Mutations in a minibinder against a bacterial type 11 methyltransferase

Target, methyltransferase type 11 from Bacteria: MAKFYDSAIKKVEDNCLSQWRRELLGNLSGDVLEIGSGTGVNLKYYPKTVNKLVLTEPDSNMRHILNKRIEESDKDNISMAHYHAESIDLPDESFDYVVSTLVLCSVKNPLNSLTELKRLLRPNGQLILMEHVAADDNPNLLNWQKRVEPFWKWIGCNCHLTRQTENLIKQAGFNSIQIEKVSMLGAPSLVKPMIKGIAQKKT

Starting minibinder: SKFSDLAKEFENLKEEAENSGDEEKVVDKLFKFMDDVGEAAEDSDDDDDDKDLAVVLMIKLIGFIKYLFNQ

Backbone model:
Amino acid sequence: MAKFYDSAIKKVEDNCLSQWRRELLGNLSGDVLEIGSGTGVNLKYYPKTVNKLVLTEPDSNMRHILNKRIEESDKDNISMAHYHAESIDLPDESFDYVVSTLVLCSVKNPLNSLTELKRLLRPNGQLILMEHVAADDNPNLLNWQKRVEPFWKWIGCNCHLTRQTENLIKQAGFNSIQIEKVSMLGAPSLVKPMIKGIAQKKT
Amino acid sequence: SKFSDLAKEFENLKEEAENSGDEEKVVDKLFKFMDDVGEAAEDSDDDDDDKDLAVVLMIKLIGFIKYLFNQ
């Protein structure tokens, strides 16, 4: 029983993440791939206009929970896979959208992951994202992130506090159409810096 | 000292977390305390020993939060 964990998660979902998931996902359509689906927190935000939804999660314990949530949803357009974000055995240009929420901050190789997502997107396809990032606009917080990050990764959630994800997105060959710096209200300052929005595959 | 006071505050928070029926309040206090440790580290710019004490305290705090979240 994880009473304190559930309270912490509820706090950030109620203050910001639930609204941001609704905003980012609620108008999607066509064929969608989600990486790092976890236990399926995004599932309820996908609209009926989504034709095909592929959810990937490499952790078998999380996939077990995800599968139960899929069954409870009565949606028949969902398939589940076990791929790591760095290597997804699906055909080129199969998706209109790829969704990454709180995943690129934790993957082993974010540039390889982004290159794989670009491959999987159709021309003009879009990456939908919401991710923790380095505090580039706050030197004191950034320095604190750097000092704590080695221990944060080891003890905590494998999150890299100092990733400059928007730069990585551009390096991988996306245009940042509408990416916004935001703060994760209800969280400690170390993890408040985030970005959310839309990047488009360069042709 | 500032870090002696913080260490005592941490011990009080651990005791409150183990005895409290109000999980939301405890989480709020722990997150606030994490920020307090960061602020104390910032204020200690010229003292490497104090910065090291802040990191040690942060490690202990993260470990306790991980323990608490697995309850």

All structures and outcomes here were predicted by computer, and none was tested experimentally.

1. The G38I+V55F design was predicted to bind more strongly than the starting sequence. In the binder's helix 2, G38 had only grazed target W144, whereas I38 packed against both W144 and L190. In helix 3, V55 had rested on target F151, and F55 lay against R147 instead. Binder K51 lost its hydrogen bond to that arginine. Filling the space beside two hydrophobic target residues plausibly helped, although neither mutation was tried alone. This design became the parent sequence.

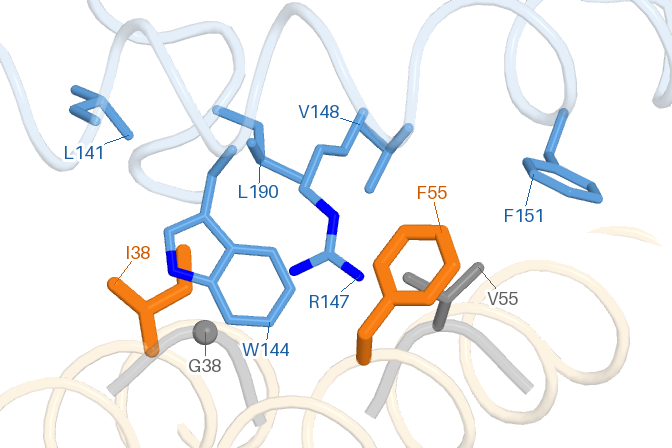
G38I and V55F with target L141, W144, R147, V148, F151 and L190, with old side chains in gray, new ones in orange and target residues in blue. Throughout, dashed lines are the polar contacts of just the one model drawn; the discussion ignores those that don't recur across predictions.

2. A17L+D35E+E42S seemed to hurt predicted binding badly. Binder D35 had hydrogen-bonded to target S189, including its backbone, and the longer E35 traded those bonds for a salt bridge with target K192. S42 lost the hydrogen bond that E42 had made to target N140, and L17 had no lasting contact. The short reach of aspartate may have suited the S189 loop better. The parent sequence was kept.

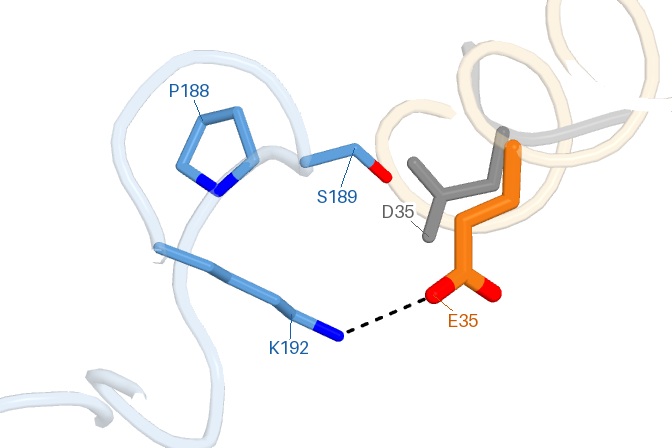
D35E with target P188, S189 and K192.

3. E23M+D52K+K66E was modelled as a strongly affinity-reducing change and was dropped. In the parent sequence, E23 lay against target K3 and F4, D52 sat near target R147, and K66 hydrogen-bonded to the backbone of target I155. The mutant could not be placed reliably, so its contacts were unknown. Removing acidic side chains near basic target residues may have contributed.

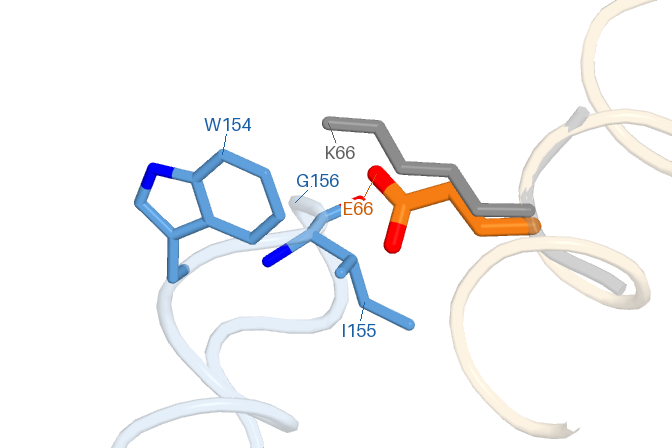
K66E, laid onto the parent's pose, with target W154, I155 and G156.

4. The F31L+I38V+F69H design was a far weaker predicted binder than the parent sequence. Binder F31 had packed against target A8, A187 and P188, while L31 reached F4 and P188. V38 kept target W144 but lost L190, and H69 retained only Y5 of the target trio F4, Y5 and A8. Shrinking three hydrophobic side chains probably loosened the fit in several places, and the design was discarded.

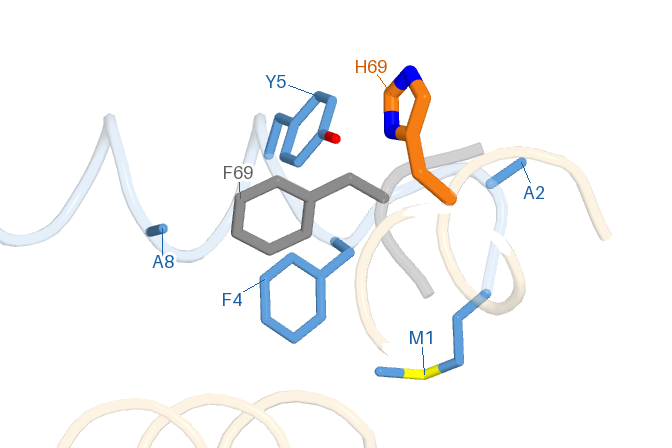
F69H with target M1, A2, F4, Y5 and A8.

5. A54S+K66R+Q71M appeared binding-neutral in the prediction. Binder S54 sat against target W144 as alanine had. R66 still touched target I155, but its hydrogen bond went to the backbone of W154, and the terminal M71 only brushed the target's first few residues. These looked like roughly even exchanges, and none was carried forward.

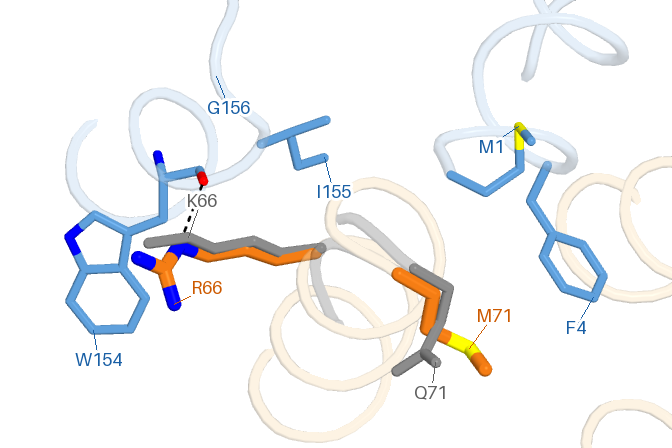
K66R and Q71M with target M1, F4, W154, I155 and G156.

6. E23G+V26I+S44A was computed to be an affinity-neutral change. Glycine gave up most of the contact of binder E23 with target K3 and F4, while binder S20 gained a backbone hydrogen bond to K3, perhaps in compensation. I26 met target F4 as valine had, and loop position 44 made no stable contact in either form. The parent sequence stayed.

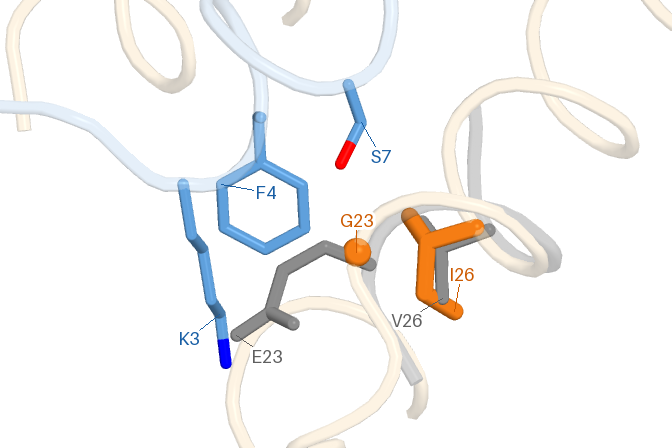
E23G and V26I with target K3, F4 and S7.

7. The E24L+E42K+F55K design was expected to bind more weakly than the parent sequence. L24 touched target K11 but lacked the backbone hydrogen bond from E24 to target S7, and K42 lost the bond to target N140. K55 still lay against target R147, putting a positive charge where an aromatic ring had been. Repulsion and the lost bonds could each have contributed, and the mutations were dropped.

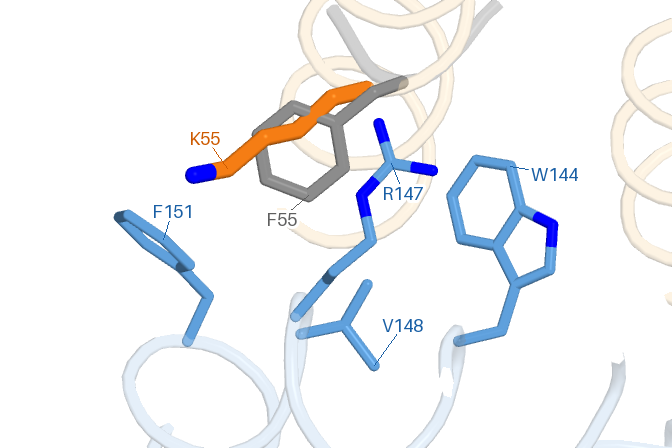
F55K with target W144, R147, V148 and F151.

8. E23G+E24Q seemed to leave predicted binding unchanged and was not retained. As in design 6, binder G23 made only faint contact, and binder S20 picked up a backbone hydrogen bond to target K3. Q24 rested against target S7 in place of the earlier hydrogen bond. This end of helix 2 appeared to tolerate losing both negative charges.

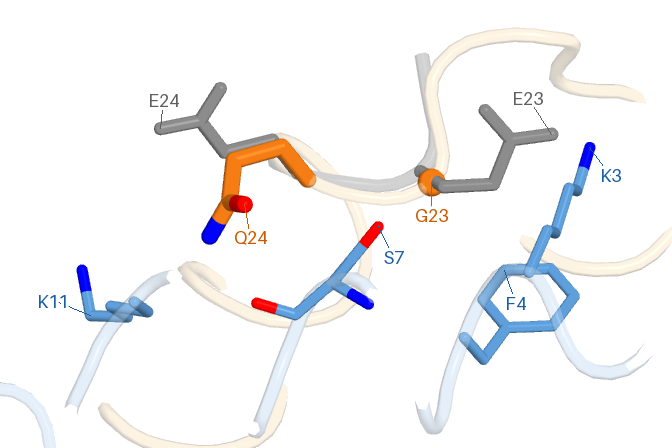
E23G and E24Q with target K3, F4, S7 and K11.

9. In the modelled complex, E23D+M58L+I62D was an affinity-reducing change. Binder D23 and L58 kept the same target partners as their predecessors. I62 had nestled among target V148, W152 and I155, whereas D62 kept only W152 of these and hydrogen-bonded to the backbone of K153 and W154. The new bonds probably did not repay the cost of putting a charge at a hydrophobic patch. The parent sequence was kept.

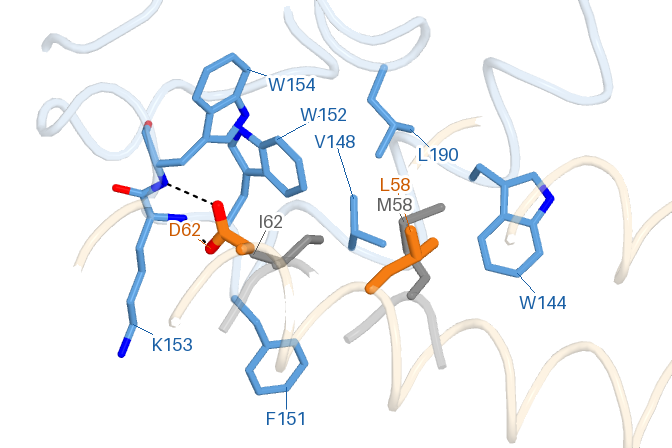
I62D and M58L with target W144, V148, F151, W152, K153, W154 and L190.

10. The D52H+K66M+L68A design was a weaker predicted binder than the parent sequence and was set aside. Binder M66 stayed against target I155 but had no amine to donate a hydrogen bond to its backbone. A68 scarcely reached target F4, which leucine had packed against, and H52 lost a marginal contact with target R147. Any of these losses could have mattered.

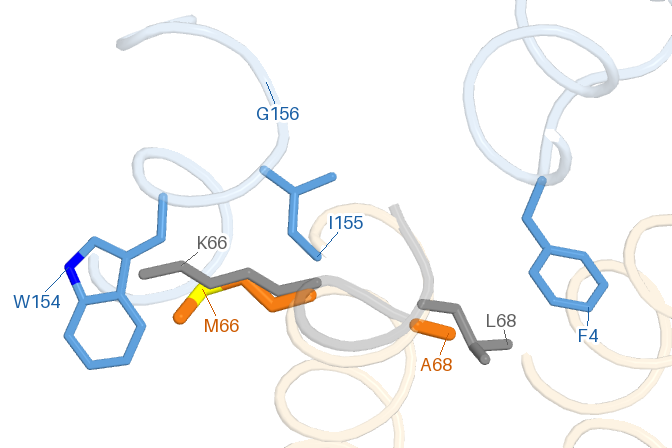
K66M and L68A with target F4, W154, I155 and G156.

11. F31L+I62R seemed to hurt modelled binding severely. Binder L31 held on to target P188 but lost A8 and A187, while R62 held target W152 but lost V148 and I155. The likely cause was poorer hydrophobic packing at two sites, with a charge added at one, though their shares could not be separated. Neither mutation was kept.

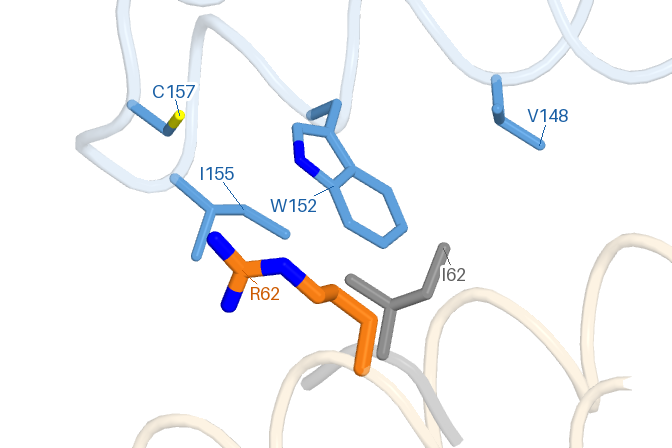
I62R with target V148, W152, I155 and C157.

12. E24Q+F33L+K51D was predicted to be an affinity-enhancing change. Binder Q24 packed against target S7 and K11 instead of making a backbone hydrogen bond to S7. Position 33 had no persistent target contact before or after, and D51 came just within reach of target R147. Replacing lysine with an acid near that arginine may have improved the charge match, particularly as E24Q had brought no gain alongside E23G in design 8. The contacts alone did not settle the cause. This design became the new parent sequence.

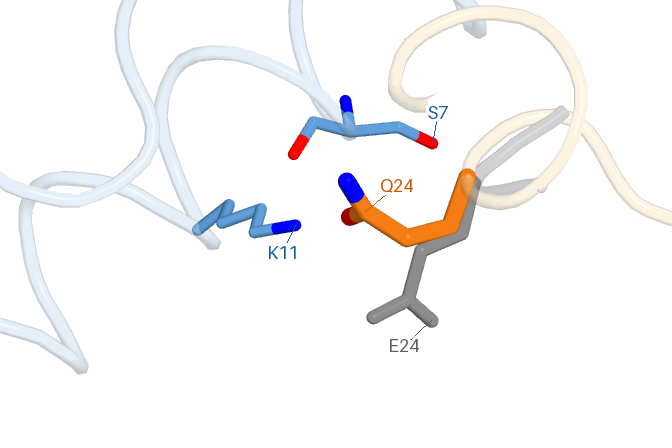
E24Q with target S7 and K11.

13. The N12D+E42I+D45G design was about the same as the new parent sequence in predicted binding. Binder positions 12 and 45 formed no regular contacts with the target, and I42 lay against target N140 much as E42 did. The glutamate had no hydrogen bond there in this parent, which may explain why it was replaceable. The mutations were not adopted.

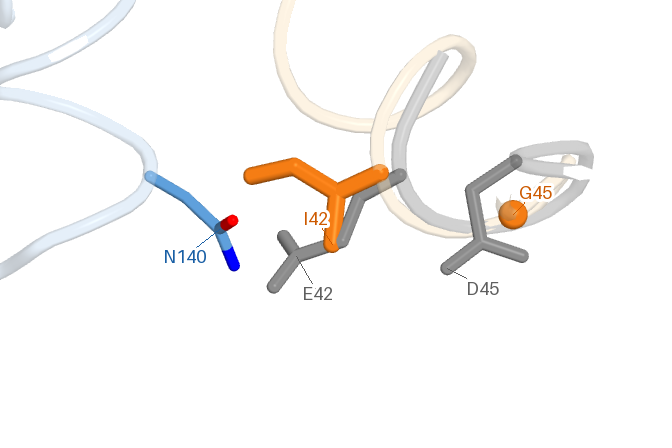
E42I and D45G with target N140.

14. I62D+Q71I appeared to hurt computed binding and was rejected. Binder D62 again kept target W152 while losing V148 and I155, and binder K66 also lost its packing against I155. The terminal residue only skimmed the target in either form. Together with design 9, this pointed to aspartate at the hydrophobic patch as the likelier cause.

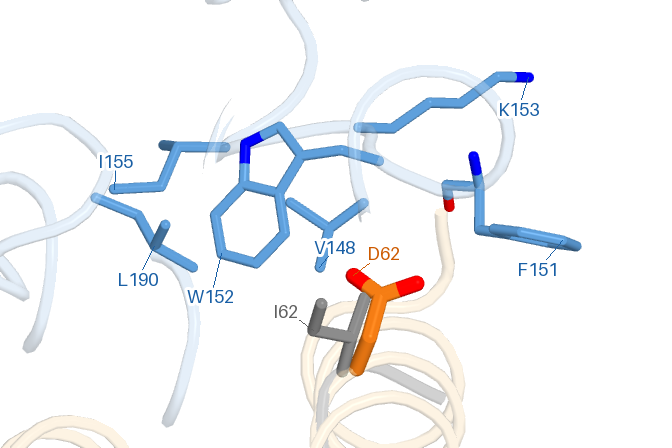
I62D with target V148, F151, W152, K153, I155 and L190.

15. D35N+I38F+I62E was modelled as a sharply affinity-reducing change. The parent's D35 had bonded to target S189, I38 had sat against target W144 and L190, and I62 had covered the patch around target W152. No dependable binding arrangement emerged for the mutant, so there were no new contacts to compare. Another charge at position 62 was a plausible cause, as was crowding by F38. The parent sequence stayed.

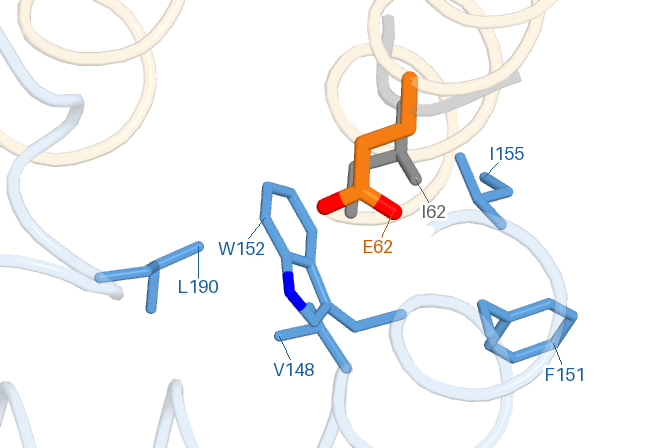
I62E with target V148, F151, W152, I155 and L190.

16. The D35N+A41S+L68W design was predicted to bind more weakly than the parent sequence and was not kept. Binder N35 preserved both hydrogen bonds to target S189 but no longer packed against it. S41 gained a hydrogen bond to target W144, and W68 met target F4 as leucine had. These contacts did not readily explain the decline, although neutral asparagine may have accepted weaker hydrogen bonds than aspartate.

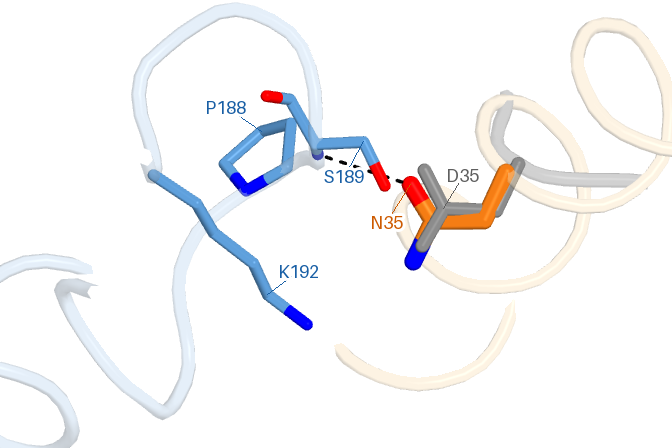
D35N with target P188, S189 and K192.

Design 12 was the best overall. It carried E24Q+F33L+G38I+K51D+V55F, had a confidently modelled interface and was predicted to bind far better than the starting sequence.

Final minibinder: SKFSDLAKEFENLKEEAENSGDEQKVVDKLFKLMDDVIEAAEDSDDDDDDDDLAFVLMIKLIGFIKYLFNQ

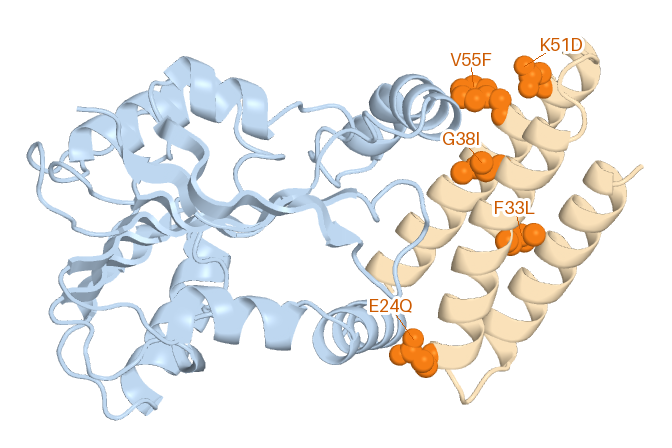
The whole final complex, with the target in pale blue, the binder in pale orange and side chains that differ from the start as orange spheres.

Against this target, the predictions favored a broad hydrophobic face on binder helices 2 and 3. Binder V26, V27, L68 and F69 gathered around target F4, and F31 spanned target A8, A187 and P188. Isoleucine at binder position 38 reached both target W144 and L190, F55 lay against target R147 and F151, and I62 covered target V148, W152 and I155. The favored polar residues were binder D35, bonded to target S189, and D28, paired with target K11, with a possible benefit from D51 near target R147. Binder positions 23, 24, 42 and 54 accepted some substitutions, and position 66 tolerated arginine in place of lysine.

The predictions disfavored every design with a charge at binder position 62, and those that shrank F31, I38, L68 or F69 or replaced D35. Designs that introduced lysine near target R147 also fared worse. Because mutations always came in groups, these preferences were inferences, with the most consistent support for keeping position 62 hydrophobic.